The target is a putative phage related protein from Selenomonas ruminantium, possibly a single domain of it: MQYQNRWHREHRRVNLKPVHDRIRQLRLGLMLHSYIYYKLGKSIISDAKWDDRARELVRLQKKFPSVAKKVRFAKLYQDFDGSTGFHLAGEVDAAMIRKAHFLLAIEKEFSK

The starting design is an 80-residue minibinder: MESAEERLIRRLARKFSSSNLSEREIRQLRIKLIRIVENTSLEKFKVVLREKLKKHPKNPALIKLGKIFFEYEEEAKKEQ

Predicted complex (target, then binder):
């Protein structure tokens, strides 16, 4: 028993920083685009792309629950099942609001 | 070394240096800009943009990004 626990711990020493960074990126992106849609009435990414990112996040949070608990916005995403972003739109901070408006300006200027 | 923001702005300056872009190229550029901005600090992006504008003051893509950046800052203040 002691040897198998050590063996499993050593095999579990995979570098988890890419997972941490991906979860953070997905959480911020889903919040950002939910704010753009629900609060500003605009759309930059398609519903399909939002759904794909949401499913990837749900999958990563189930596979790496200890990492997910350590990444920013863990409580907000605790019960996230990927079905909607409505509750995410109200949780953006001032920096995300600034970024949302910059993204919209880029979209408007480059969509002609 | 070179940040993602610096790399993006350098690539934009190259693409816009010689000729008009097609609608496909503009769409691809828009997608790349959105992806980079989603994943970076706006303060860091601003610093890099200023540095590139000083080095390439006549580059149309950089001038356009600069104008967009000023306008978004004014709109974002109203949403506070």

The site is mostly helical. Target residues Phe102, Leu103, Ile106 and Phe110 form a hydrophobic strip with Lys99 and Glu107 alongside, and Gln25, His33 and Arg53 offer polar partners nearby. The binder meets this surface mainly through its second helix. Every effect on binding described here is computed, not measured, and reflects how a structure prediction model scores the interface it builds. Each mutant is made from the best design so far, the incumbent, and compared with it.

What happens when the binder's Arg30 goes to Tyr and Lys64 to Leu? Arg30, in helix 2, forms a salt bridge with target Glu107 and rests on Phe110, while Lys64, in helix 4, has no steady partner. The mutant scores level with the incumbent and is set aside. The bridge is gone, both new side chains meet Phe110, and the pose shifts. Fresh contacts, including a salt bridge from binder Lys15 to target Glu109, may offset the loss.

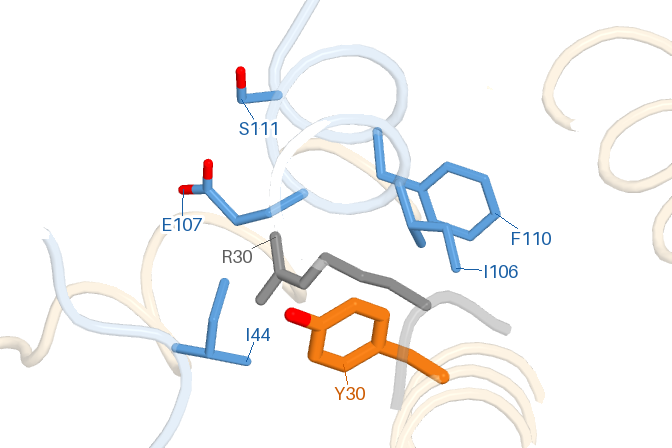
Arg30 to Tyr near target Ile106, Glu107 and Phe110, with the old side chain gray, the new one orange and target residues blue. The close-ups each come from a single predicted structure, whose polar contacts are dashed; the text counts only contacts that most of the models share.

How does Glu79 to Leu fare? This glutamate, late in the binder's helix 4, makes no lasting contact with the target. The score is about the same, so the incumbent stays. Leucine finds no partner either, which probably explains the indifference.

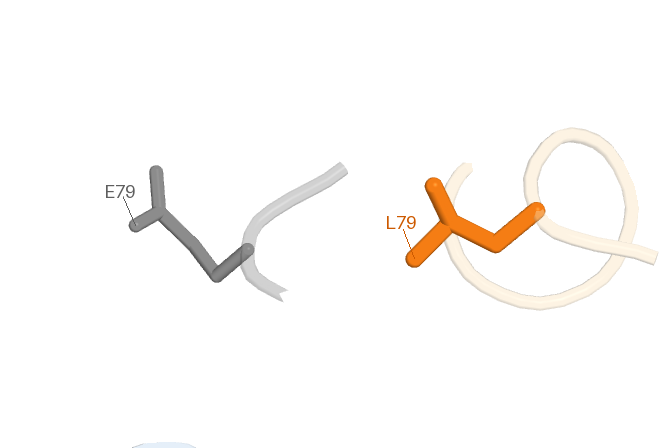
Glu79 to Leu, with the old binder laid onto the new pose and no target residue close enough to draw.

What about Thr40 to Val, in the loop after the binder's helix 2? The threonine has a backbone hydrogen bond to target Lys99. This mutant scores above the incumbent and takes its place. Valine keeps the bond, while binder Lys64 gains a hydrogen bond to the backbone of target Glu109 and binder Leu65 reaches Phe110. The local contacts do not explain the gain; perhaps swapping a hydroxyl for a methyl helps the binder settle differently.

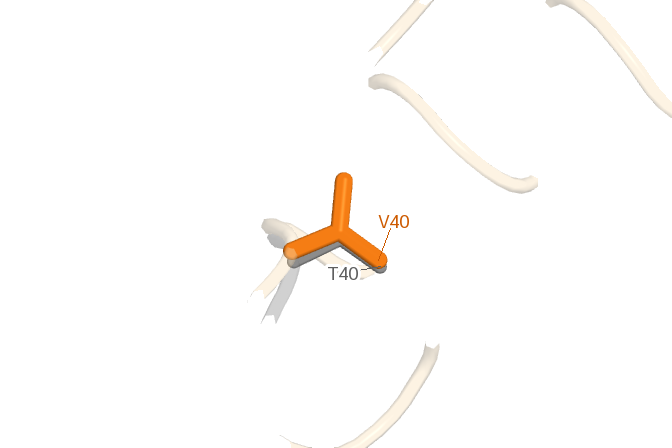
Thr40 to Val, with no target residue close enough to draw.

What follows from Leu33 to Pro? The leucine, in the binder's helix 2, lies against target Ile106 and Phe110. The mutant scores far below the incumbent, and the model cannot place it reliably. Proline lacks the amide hydrogen a helix needs, so it probably distorts the main binding helix as well as removing a hydrophobic contact.

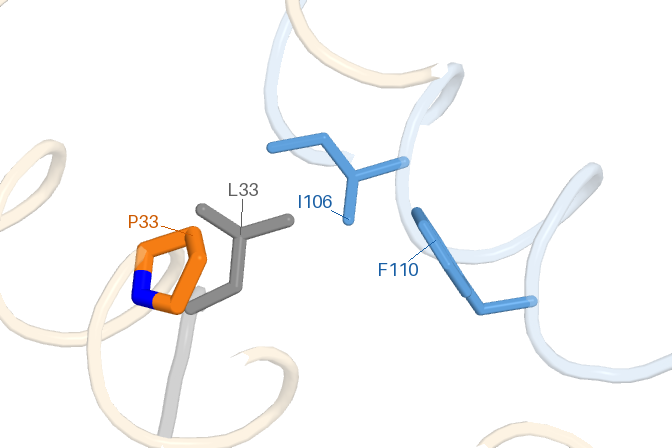
Leu33 to Pro beside target Ile106 and Phe110.

How do Arg30 to Thr and Leu65 to Phe work together? Binder Arg30 bridges to target Glu107, and both old residues touch Phe110. The pair scores below the incumbent. Both new residues still meet Phe110, but the bridge disappears, as does binder Lys64's bond to target Glu109. Short, neutral threonine is a plausible cause, though the effects of the replacements cannot be separated.

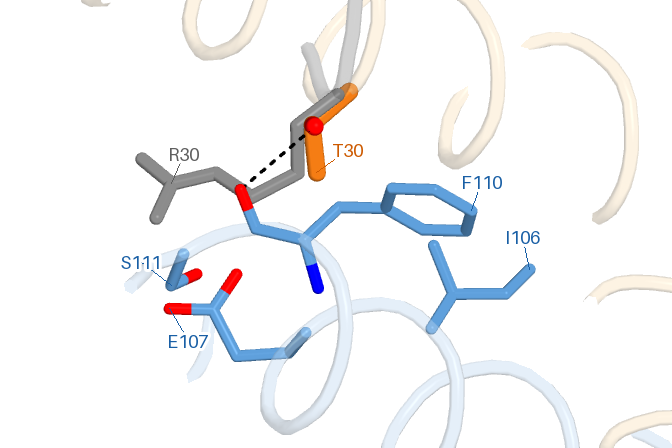
Arg30 to Thr near target Ile106, Glu107, Phe110 and Ser111.

What does Ile26 to Ala do? This isoleucine in the binder's helix 2 only grazes target Phe110. The score falls below the incumbent's. Alanine makes no steady contact, and binder Arg30 loses its close packing with target Glu107. The larger side chain may therefore support its neighbour as well as helping to cover Phe110.

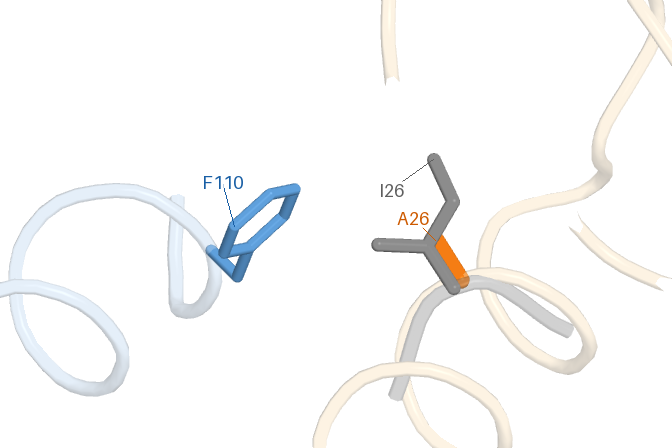
Ile26 to Ala beside target Phe110.

And Val37 to Thr? The valine, in the binder's helix 2, sits against target Phe102, Leu103 and Ile106 and has a backbone hydrogen bond to Lys99. The mutant scores on a par with the incumbent and is not kept. Threonine loses Phe102 but holds the rest, probably because it has nearly the same branched shape. Binder Lys64's bond to target Glu109 also lapses, so that bond alone seems not to decide the score.

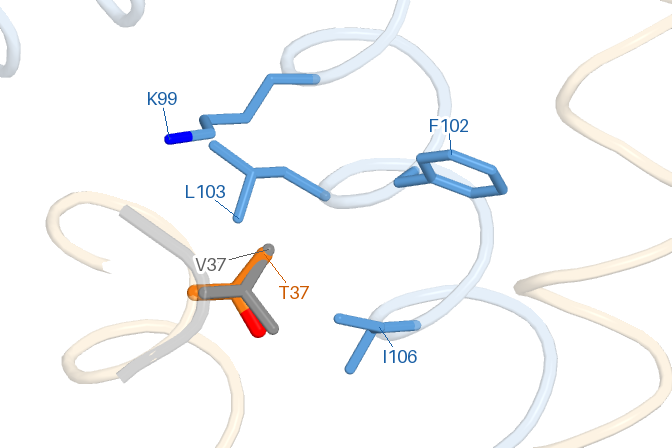
Val37 to Thr among target Lys99, Phe102, Leu103 and Ile106.

What is the effect of Phe69 to Trp? The phenylalanine, in the binder's helix 4, leans on target Phe102. The score hardly moves, and the incumbent remains. Tryptophan meets the same residue, while binder Leu65 slips off target Phe110. There seems to be room for a larger ring, but no net reward.

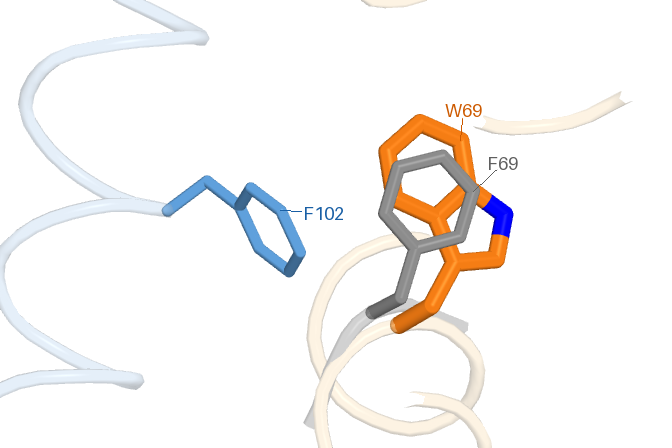
Phe69 to Trp beside target Phe102.

How does the binder respond to Glu38 to Asn with Gln80 to Glu? Glu38, in helix 2, hydrogen bonds to target His33, bridges to Arg53, touches Leu103 and has a backbone bond to Lys99. The terminal Gln80 just brushes target Ala94. This mutant scores below the incumbent. Asn38 holds no steady contact, whereas Glu80 rests on Ala94 and bridges to target Arg98. The new bridge probably cannot repay the lost network, though neither replacement is tested alone.

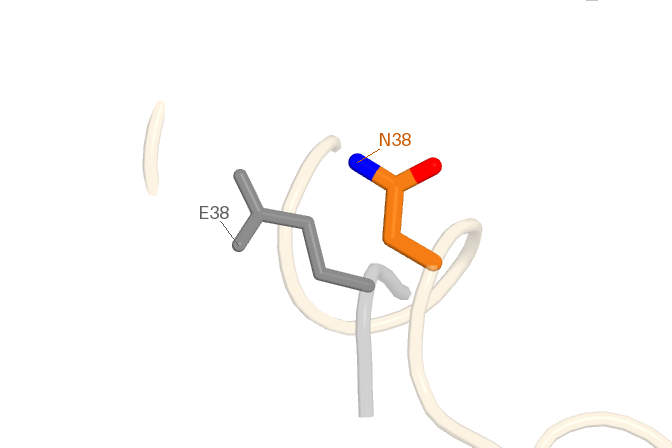
Glu38 to Asn, with the old binder laid onto the new pose and no target residue close enough to draw.

What comes of Ala76 to Pro? The alanine, in the binder's helix 4, makes only glancing contact with target Arg98. The result is a score far below the incumbent's, with no trustworthy placement of the binder. So little contact is at stake that disruption of the helix is the likelier cause.

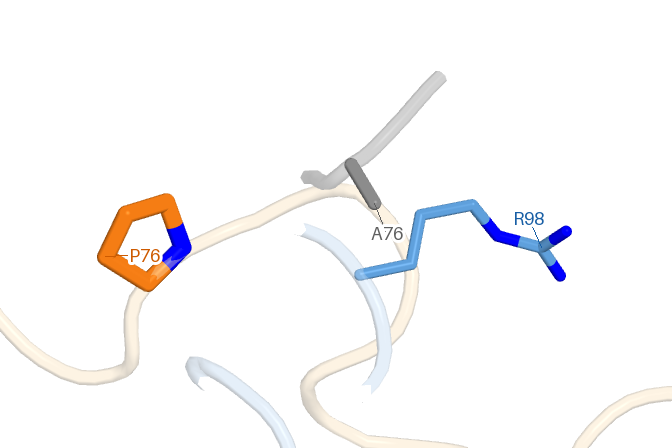
Ala76 to Pro near target Arg98, with the mutant laid onto the earlier design's pose.

How about Asn39 to Tyr? At the end of the binder's helix 2, the asparagine touches target Gln25. The mutant scores above the incumbent and is carried forward. Tyrosine keeps that contact and adds a hydrogen bond involving the backbone with target Arg24, while binder Glu38 now reaches target Gly29. The longer aromatic side chain probably secures this edge of the site.

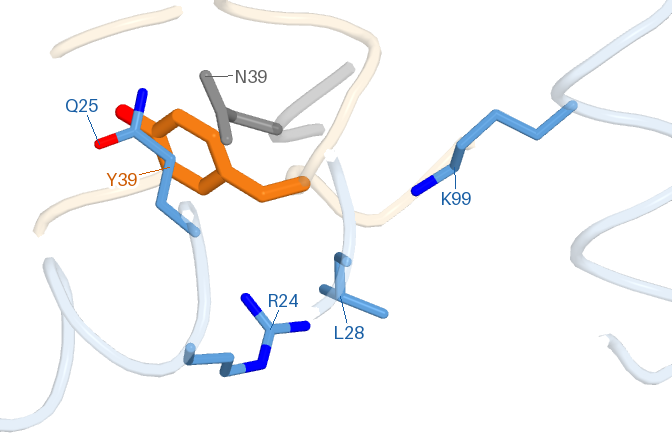
Asn39 to Tyr near target Arg24, Gln25, Leu28 and Lys99.

What happens with Arg30 to Asn? The binder's arginine currently bridges to target Glu107 and touches Phe110 and Ser111. The mutant scores below the incumbent. Asparagine retains only Phe110, and binder Ile34 and Lys64 lose their contacts with target Ile44 and Glu109, respectively. As with threonine, a short neutral side chain seems a poor substitute. The earlier tyrosine mutant held level without the bridge, but it had a bulky ring, another replacement and a shifted pose.

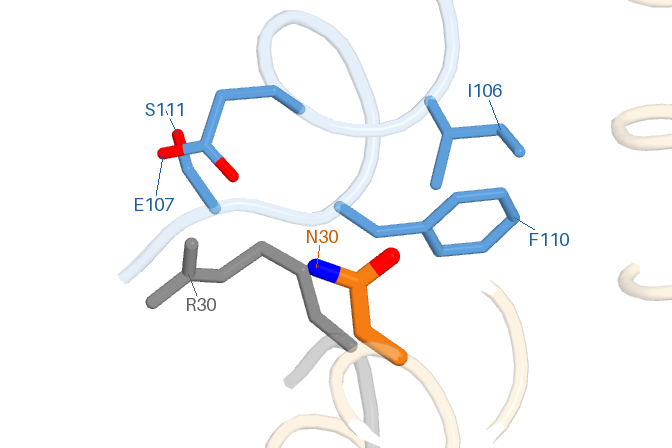
Arg30 to Asn near target Ile106, Glu107, Phe110 and Ser111.

Where do Glu38 to Val and Tyr39 to Asn lead? Binder Glu38 has its polar links to target His33, Arg53 and Lys99 and touches Gly29 and Leu32; binder Tyr39 engages Arg24 and Gln25. Together the replacements score far below the incumbent. Val38 meets target Leu28, Leu32 and Leu103 and keeps the backbone bond to Lys99, but loses His33 and Arg53. Asn39 keeps only Gln25. Undoing the tyrosine likely accounts for part of the drop, and hydrophobic contact at 38 seems not to make up for the missing carboxylate.

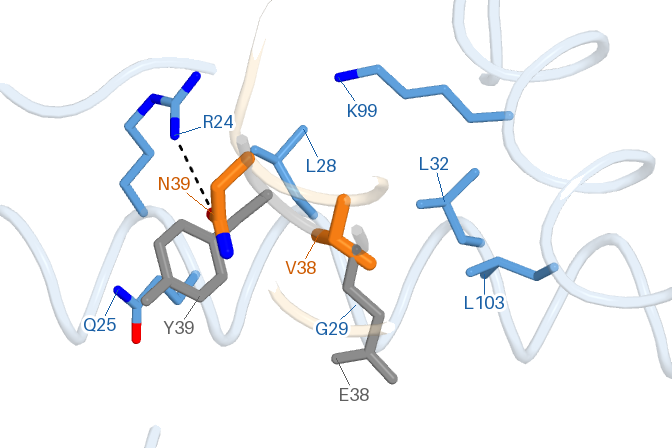
Glu38 to Val and Tyr39 to Asn near target Arg24, Gln25, Leu28, Leu32, Lys99 and Leu103.

What of Ile26 to Val with Tyr72 to Leu? Binder Ile26 now sits firmly against target Phe110, and Tyr72, in helix 4, against His101. The score lands far below the incumbent's. Val26 only skims Phe110, which binder Ile68 also leaves, while Leu72 touches target His101 and Phe102. Thinner cover on Phe110 would fit the alanine result at 26, but the contacts do not fully explain so large a fall, and either replacement could contribute.

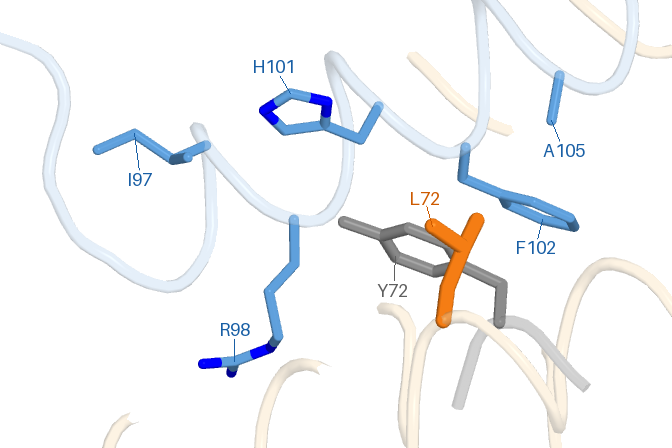
Tyr72 to Leu near target Arg98, His101, Phe102 and Ala105.

What does Leu42 to Asn bring? In the binder's helix 3, the leucine nestles against target Lys99 and Phe102. This mutant scores far below the incumbent. Asparagine instead hydrogen bonds to the backbone of target Ala95, the pose shifts, and binder Leu33 and Ile34 both leave target Ile106. The leucine probably acts as a hydrophobic anchor that keeps the binder aligned.

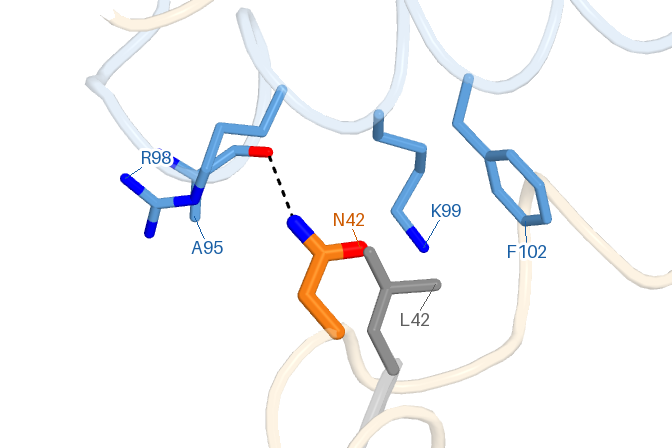
Leu42 to Asn near target Ala95, Arg98, Lys99 and Phe102.

How do Arg35 to Tyr and Ile68 to Lys turn out? Binder Arg35, in helix 2, lies against target Arg53 and near Arg22, both of like charge. Ile68, in helix 4, spans target Phe102, Ala105, Glu109 and Phe110. The pair scores far below the incumbent. Tyr35 scarcely reaches Arg53, and Lys68 bridges to Glu109 but abandons the other partners. Binder Phe16 and Leu65 also leave Phe110. Putting a charge on the hydrophobic strip is a likely cost, though the tyrosine may share the blame.

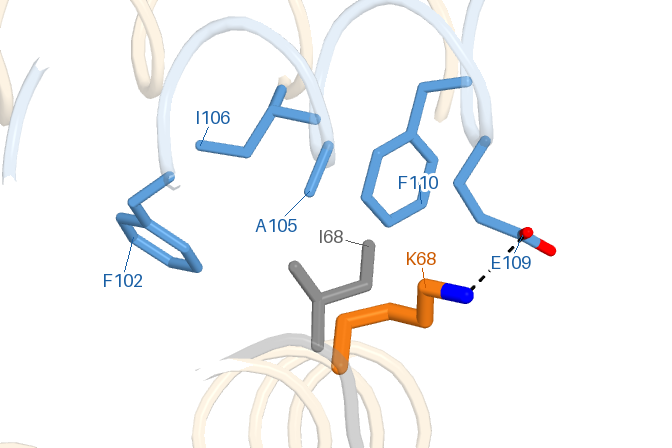
Ile68 to Lys near target Phe102, Ala105, Ile106, Glu109 and Phe110.

What if Arg35 to Tyr is paired with Lys64 to Asp? Binder Arg35 sits by the same target arginines, and Lys64 bonds to the backbone of target Glu109 and touches Phe110. The mutant scores far below the incumbent. Tyr35 grazes target Gln25, Asp64 has no steady partner, and the pose shifts, bringing the binder's helix 1 onto target Phe102. Aspartate may be repelled by Glu109. Yet both mutants with Tyr35 fall steeply, so Arg35 may be useful despite its like-charged neighbours.

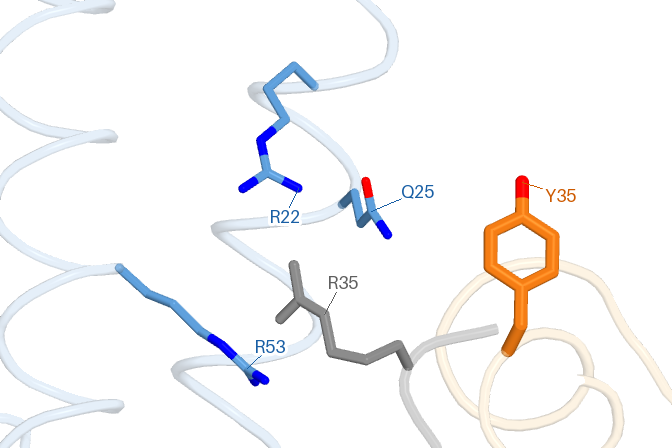
Arg35 to Tyr near target Arg22, Gln25 and Arg53.

What results from Arg30 to Lys with Phe45 to Leu? Binder Arg30 bridges to target Glu107 and touches Phe110 and Ser111, while Phe45, in helix 3, meets Phe102. The mutant scores above the incumbent and succeeds it. Lys30 keeps the bridge and the Phe110 contact and hydrogen bonds to Ser111. Leu45 has no steady target contact, and binder Tyr72 leaves target His101. Lysine's reach and charge plausibly suit this spot, but the credit cannot be divided between the replacements.

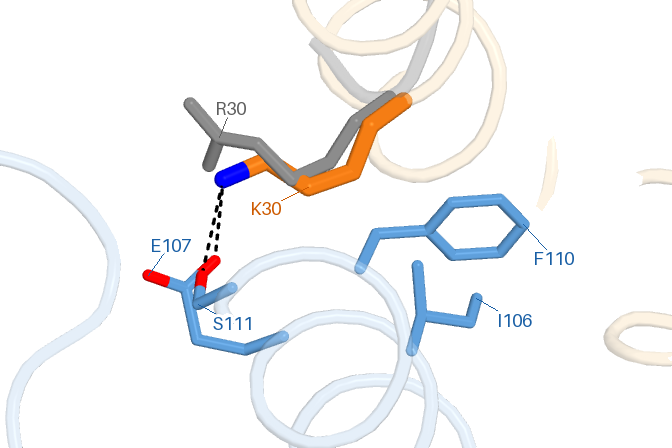
Arg30 to Lys near target Ile106, Glu107, Phe110 and Ser111.

This mutant is the overall best. It carries Thr40 to Val, Asn39 to Tyr, Arg30 to Lys and Phe45 to Leu, scores far above the starting design and has a confidently predicted interface.

Its sequence is: MESAEERLIRRLARKFSSSNLSEREIRQLKIKLIRIVEYVSLEKLKVVLREKLKKHPKNPALIKLGKIFFEYEEEAKKEQ

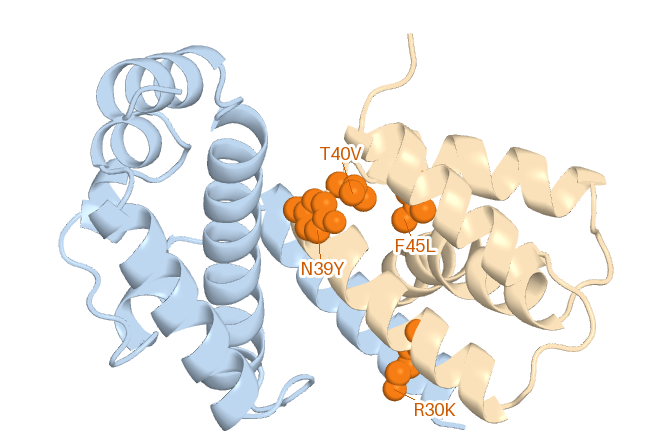
The whole final complex, with the target pale blue, the binder pale orange and side chains that differ from the start as orange spheres.

The predictions favor a binder that covers the target's Phe102, Leu103, Ile106 and Phe110 with hydrophobic side chains. Binder positions 16, 26, 33, 34, 37, 42, 65, 68 and 69 supply that cover, with the clearest support for leucine at 42 and a full-sized isoleucine at 26. Threonine is tolerated at 37 and tryptophan at 69.

Around the strip, the predictions favor a long, positive side chain at binder position 30 for target Glu107, glutamate at 38 for His33 and Arg53, tyrosine at 39 for Arg24 and Gln25, and valine at 40, with its backbone bond to Lys99. The evidence for keeping Glu38, Arg35, Lys64 and Ile68 comes only from paired replacements.

The changes to avoid, on these predictions, are proline within the binding helices, short neutral residues at 30, smaller ones at 26, asparagine at 42 and probably a charge at 68. A new hydrogen bond or salt bridge is not expected to strengthen binding when it costs the hydrophobic contacts that hold the binder in place.